The target is a STAS domain-containing protein from Pseudoalteromonas. STAS domains are small folds of helices packed against a β-sheet, best known from bacterial regulators of sigma factors and from sulfate transporters. The chain used here, which may be one domain of a longer protein, is: MIGHGKISCTWQSNILHLNVFGPFNVIGVKSAFEELKKQATICSQDTWYRIDVIDEQTLGCPEVMKIIGQTYVWSLENNCQMIAIVCANRVQLSLLNAFIEKSGLNIRAFTNQEEAIATLHNLSTQRG

The binder is an antibody Fv, a heavy-chain variable domain paired with a light-chain one. The starting sequences are: VH: EVQLQQSGAEVVRSGASVKLSCTASGFTLSDFAIHWVKQRPEKGLEWIGWIWTDDSTEYVPKFQGKATMTADTSSNTAYLQLSSLTSEDTAVYYCNAKKEFSINYVDYWGQGTLVTVSA VL: DIVMTQSQKFMSTSVGDRVSITCKASQNVDKFLAWYQQKPGQSPKLMIYSSSKRYTGVPDRFTGSGSGTDFTLTISNMQSEDLADYFCQQALEDPETFGAGTKLELK

Residues are counted straight along each chain, not by an antibody numbering scheme. Nothing here has been tested at the bench: the structures are models, and every effect on binding is a model's prediction.

The site is mostly helical. One stretch runs from V26 to K37, a second from P62 to E77, and a third contributes F99, K102 and S103, with L105 in a neighboring loop. Greasy side chains such as F33, I67, V73 and F99 sit among charged ones: lysines K30, K37, K66 and K102, and acids E34, E63 and E77. A binder therefore has both an oily surface to cover and charges to answer. Each mutant below is built on the incumbent, the best design so far, which at first is the starting antibody.

The first mutant carries heavy-chain F101Q, light-chain K53N and light-chain L92H. In the incumbent, F101 in CDR-H3 lies against the target's K66, G69, Q70, V73 and F99; K53 in CDR-L2 forms a salt bridge with E77; and L92 in CDR-L3 covers F33. After these edits, the binder is predicted to hold on to the target far more loosely than the incumbent does, so the incumbent stays. The model finds no convincing placement for the mutant, so its new contacts can't be read. A plausible reason is that polar side chains replace two greasy ones while a positive charge facing E77 disappears, though the three effects can't be separated.

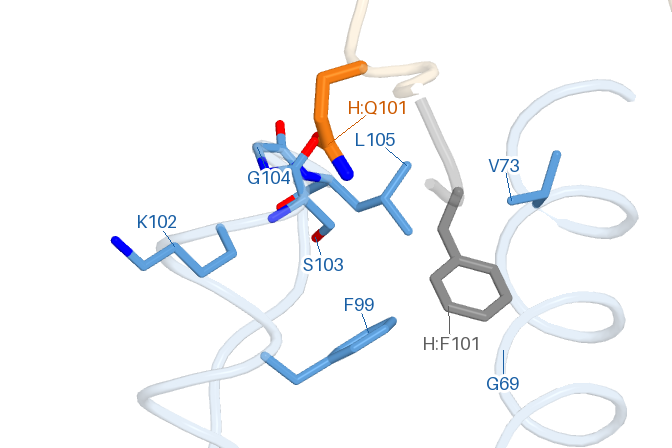
Heavy-chain F101Q laid onto the earlier design's pose, with the old side chain gray, the new one orange and the target's residues, including G69, V73, F99 and K102, blue. Each close-up shows one of several predicted models, with close polar atoms joined by dashes; the text follows the consensus of the predictions, so the two can differ.

Next come heavy-chain Y105Q, in CDR-H3, and light-chain V29I, in CDR-L1. Neither original residue has a steady contact with the target. The complex with this mutant is likely far tighter than with the incumbent, by the model's reckoning, and it becomes the new incumbent. Neither new side chain touches the target steadily either. Elsewhere, heavy-chain K99 gains a hydrogen bond to the backbone of the target's K102, while F101 loses its contact with V73. These small shifts don't explain so large a predicted gain.

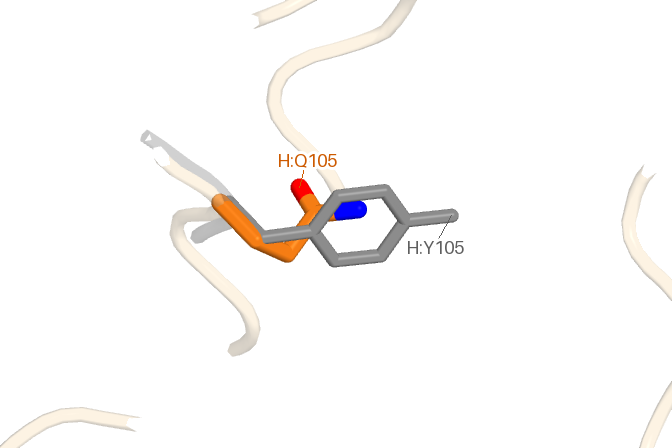
Heavy-chain Y105Q, with no target residue close enough to be drawn.

The next mutant combines heavy-chain W52Y, heavy-chain I103L and light-chain L92F. W52, in CDR-H2, rests on the target's F99 and K102; I103, in CDR-H3, on E77 and L105; and L92 on F33 and Q70. With these edits, the complex is predicted to form more readily, and the mutant is carried forward. Y52 keeps K102 but gives up F99. L103 now reaches V73, L76, E77 and L105, and F92 covers K30, F33 and I67 while its backbone hydrogen-bonds to Q70. The likeliest reason is the wider greasy contact made by L103 and F92, but no single edit can claim the gain.

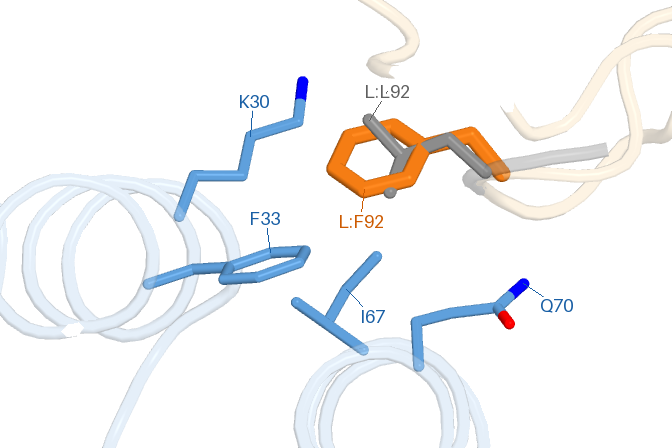
Light-chain L92F beside the target's K30, F33, I67 and Q70.

Two CDR-L1 edits follow, light-chain D30Y and F32Y. D30 forms a salt bridge with the target's K37, and F32 nestles against F33, Q70 and V73. In the computed picture, the pair renders the binder far less sticky toward the target, and the incumbent stands. No reliable pose emerges. Losing the negative charge opposite K37 is a reasonable suspect, and the hydroxyl that tyrosine adds at position 32 may also sit poorly among greasy neighbors.

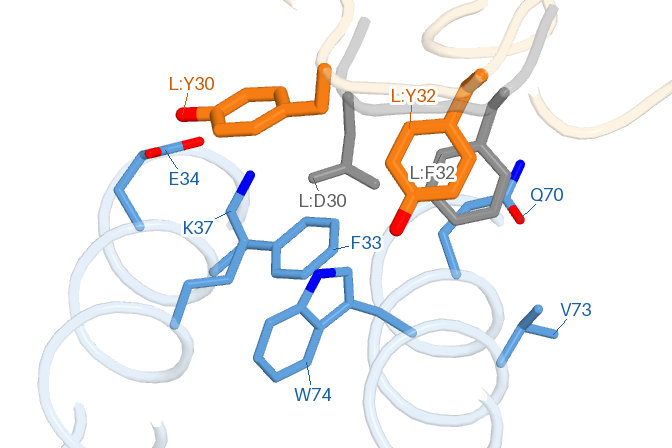
Light-chain D30Y and F32Y laid onto the earlier design's pose, near the target's F33, K37, Q70 and V73.

Heavy-chain D54L and F101Y are tried together. D54, in CDR-H2, makes a salt bridge with the target's K102, and F101 again spans K66, G69, Q70, V73 and F99. The mutant ends up binding worse, the model predicts, and is dropped. L54 finds no steady partner, and Y101 keeps only K66, G69 and F99. K99 regains its hydrogen bond to the backbone of K102, but light-chain F92 loses its backbone bond to Q70. The likely cost is the lost charge pairing with K102, perhaps along with the reduced contact at position 101.

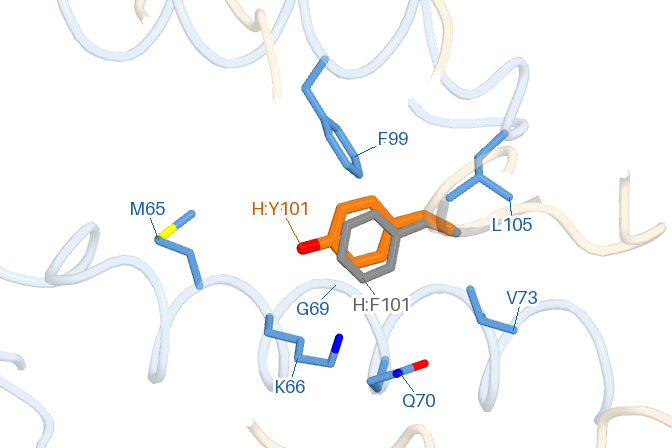
Heavy-chain F101Y among the target's K66, G69, Q70, V73 and F99.

The next mutant has three light-chain edits, D30G, F92D and E93F. D30 pairs with the target's K37, F92 covers K30, F33 and I67 with its backbone bonded to Q70, and E93 forms a salt bridge with K30. After this change, the binder is expected to grip the target far more loosely than the incumbent does, and it isn't kept. The pose can't be trusted in detail. The edits remove two negative charges that face lysines and put a charged group where an aromatic ring met F33 and I67, so a loss is chemically unsurprising.

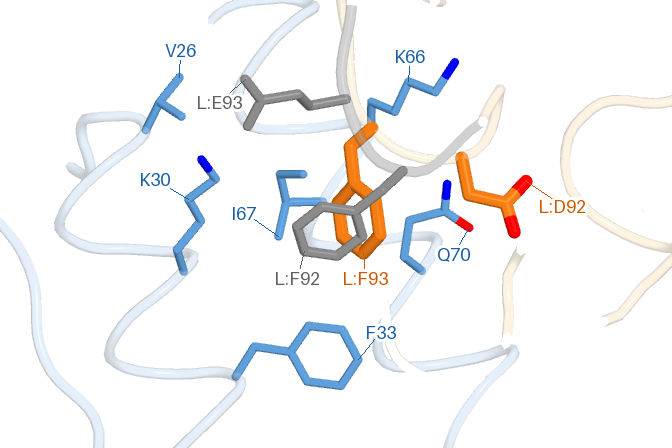
Light-chain F92D and E93F laid onto the earlier design's pose, near the target's K30, F33, I67 and Q70.

Heavy-chain D54N is then paired with light-chain D94E. D54 holds its salt bridge with the target's K102, while D94, in CDR-L3, both touches K66 and pairs with its charge. The resulting complex is likely far looser than with the incumbent, according to the model, and the incumbent remains. N54 has no steady contact, and E94 still touches K66 but without the salt bridge. Heavy-chain E100 picks up a salt bridge with K66, while F92 loses its backbone bond to Q70. Asparagine is close to aspartate in size but uncharged, which suggests that the charge at position 54 matters.

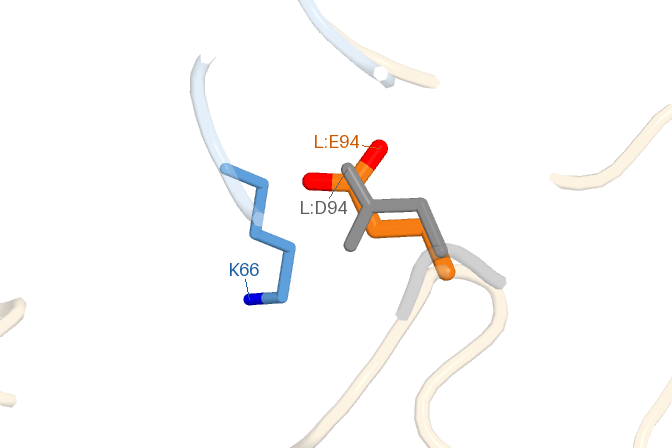
Light-chain D94E beside the target's K66.

Heavy-chain T57Q and F101W are combined with light-chain F92Y. T57, in CDR-H2, only grazes the target's P62; F101 and F92 have the broad contacts already described. The complex is predicted to form far less readily, so the mutant is set aside. Q57 still only grazes P62. W101 shifts toward M65, Y72 and S103, keeping G69 and F99 but leaving K66, Q70 and V73, and Y92 keeps only K30. D94 also ends up near E63, a like charge. The larger tryptophan probably doesn't fit where phenylalanine did, though the other edits may contribute.

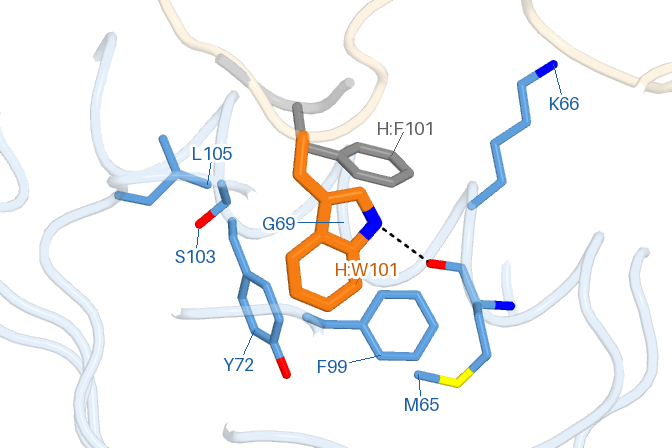
Heavy-chain F101W near the target's M65, G69, Y72, F99 and S103.

The next mutant brings together heavy-chain D54E, light-chain F32G and light-chain F92W. The original residues supply the salt bridge to the target's K102, the packing on F33, Q70 and V73, and the cover over K30, F33 and I67. These edits are modelled as making the binder far less sticky toward the target, and the incumbent keeps its place. No dependable pose is available. Glycine has no side chain to replace the ring at position 32, which is the simplest explanation, but the other two edits can't be cleared.

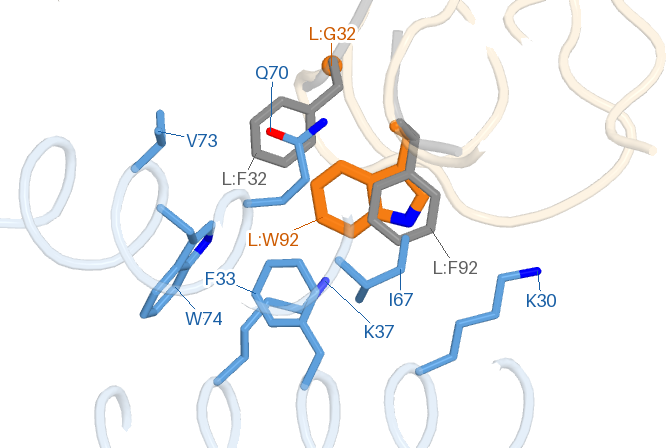
Light-chain F32G and F92W laid onto the earlier design's pose, near the target's K30, F33, I67, Q70 and V73.

Light-chain F92Y and D94E are now tested as a pair. F92 covers K30, F33 and I67 on the target and bonds to Q70 through its backbone; D94 touches K66 and pairs with it. The mutant ends up binding far worse by prediction, and it isn't adopted. Its contacts can't be assigned with confidence. Both edits are modest, adding a hydroxyl at 92 and lengthening an acid at 94, so one cautious reading is that this part of CDR-L3 tolerates little change in size or polarity.

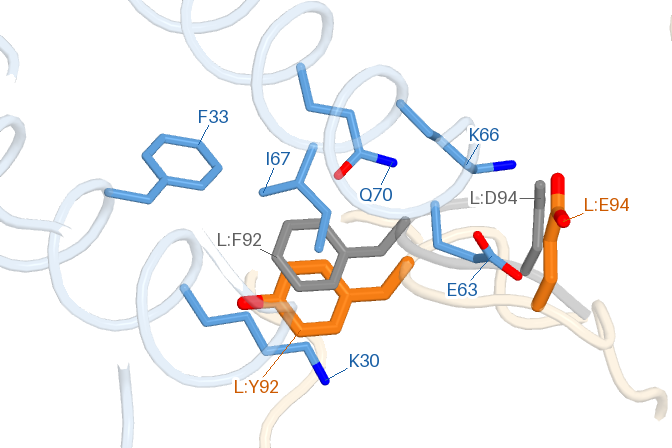
Light-chain F92Y and D94E near the target's K30, F33, K66, I67 and Q70.

Heavy-chain D54Y is joined by light-chain K53Y. D54 pairs with the target's K102, and K53 with E77. After both edits, the binder is predicted to cling to the target far more loosely than the incumbent does, and the incumbent is retained. Y54 makes no steady contact, Y53 only brushes E77, and L103 loses V73. Two opposite-charge pairs have gone, and that is the likely reason.

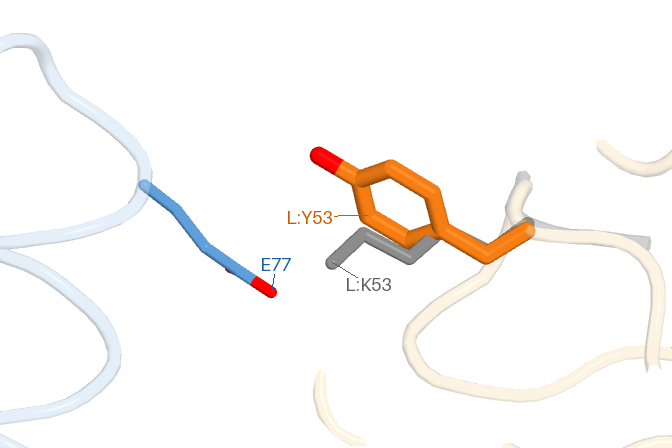
Light-chain K53Y beside the target's E77.

The next edits are heavy-chain S102T, in CDR-H3, and light-chain A91V, in CDR-L3. S102 barely meets the target's S103, while A91 makes a backbone hydrogen bond to Q70. The complex is likely tighter than with the incumbent, the model suggests, and this mutant takes over. T102 grazes V73 and L105, V91 keeps the backbone bond, and light-chain S50, in CDR-L2, gains a hydrogen bond to E77. That extra bond may help, but the contacts don't show which edit brings the improvement.

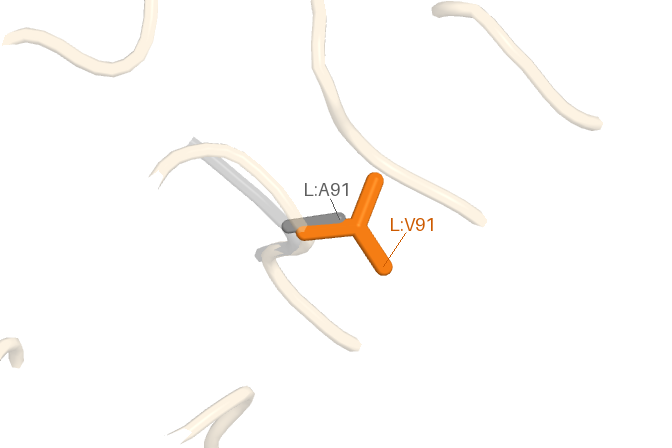
Light-chain A91V, with no target residue close enough to be drawn.

Heavy-chain T102Y and light-chain S50V are built on that new incumbent. T102 lightly touches the target's V73 and L105, and S50 hydrogen-bonds to E77. With both edits, the complex is predicted to form far less readily, and the incumbent stays. The pose isn't reliable enough to interpret. Valine can't make the side-chain hydrogen bond that serine offers E77, and tyrosine is much bulkier than threonine; either could be responsible.

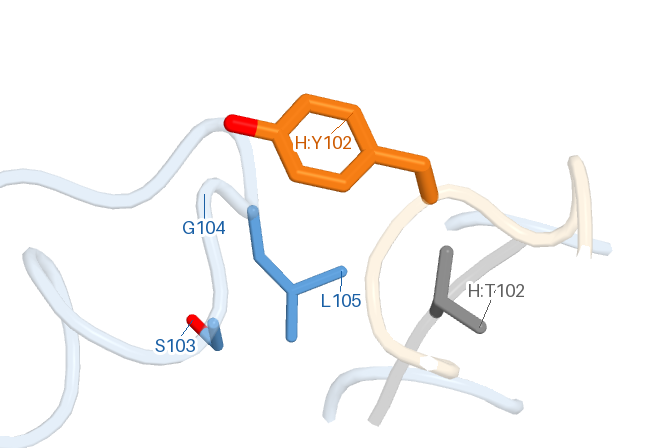
Heavy-chain T102Y laid onto the earlier design's pose, near the target's S103, G104 and L105.

Heavy-chain L103F comes with light-chain N28D. L103 packs against the target's V73, L76, E77 and L105, and N28, in CDR-L1, hydrogen-bonds to E34. The pair is computed to leave the binder less sticky toward the target, and the incumbent is kept. F103 retains only L76 and E77, although F101 gains S103 and L105; D28 now faces E34, and light-chain D94 no longer packs on K66. Two negative charges side by side at 28 and E34 are the clearest liability.

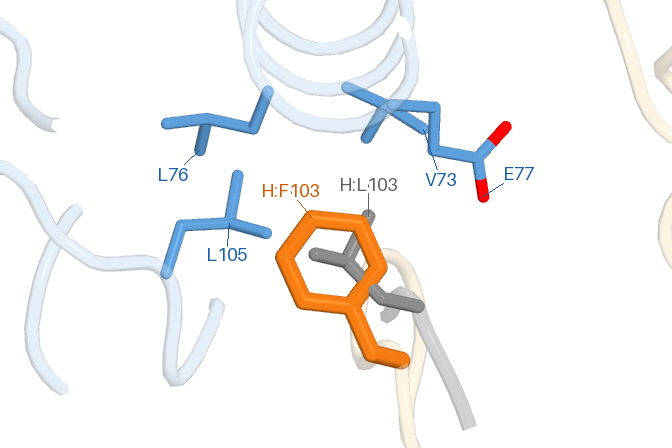
Heavy-chain L103F near the target's V73, L76, E77 and L105.

The best design is therefore the mutant that added heavy-chain S102T and light-chain A91V to the earlier accepted edits, and it is predicted to bind far better than the starting antibody. Its sequences are: VH: EVQLQQSGAEVVRSGASVKLSCTASGFTLSDFAIHWVKQRPEKGLEWIGWIYTDDSTEYVPKFQGKATMTADTSSNTAYLQLSSLTSEDTAVYYCNAKKEFTLNQVDYWGQGTLVTVSA VL: DIVMTQSQKFMSTSVGDRVSITCKASQNIDKFLAWYQQKPGQSPKLMIYSSSKRYTGVPDRFTGSGSGTDFTLTISNMQSEDLADYFCQQVFEDPETFGAGTKLELK

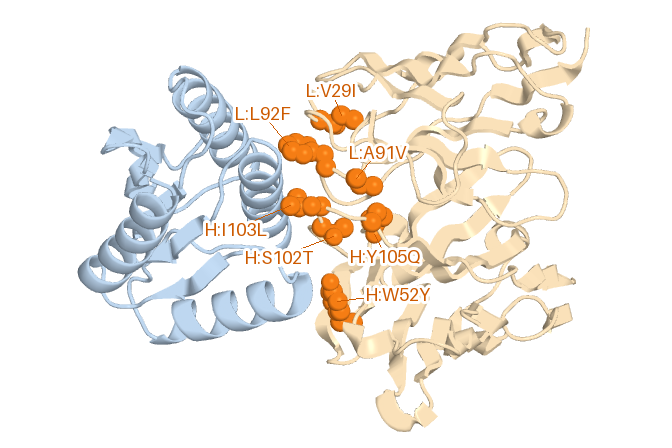
The whole final complex, with the target pale blue, the binder pale orange and the side chains that differ from the start shown as orange spheres.

Taken together, the predictions favor a binder that covers the greasy patches and answers each nearby charge with its opposite. On the heavy chain, F101 is the broad anchor, and glutamine, tyrosine and tryptophan there all appear in weaker mutants. Leucine at 103 suits V73, L76 and L105, while D54 should stay an acid facing K102; even glutamate appears only in a mutant that fares far worse. On the light chain, phenylalanine is favored at 32 and 92, around F33. D30 faces K37, E93 faces K30, and D94 and E96 face K66, while K53 answers E77. Small polar residues suit positions 28 and 50, where N28 bonds to E34 and S50 to E77. What to avoid is losing these charges, placing an acid beside E34, or putting polar groups into the greasy contacts. Because every mutant changes more than one residue, these are leanings about positions, not proof for any single edit.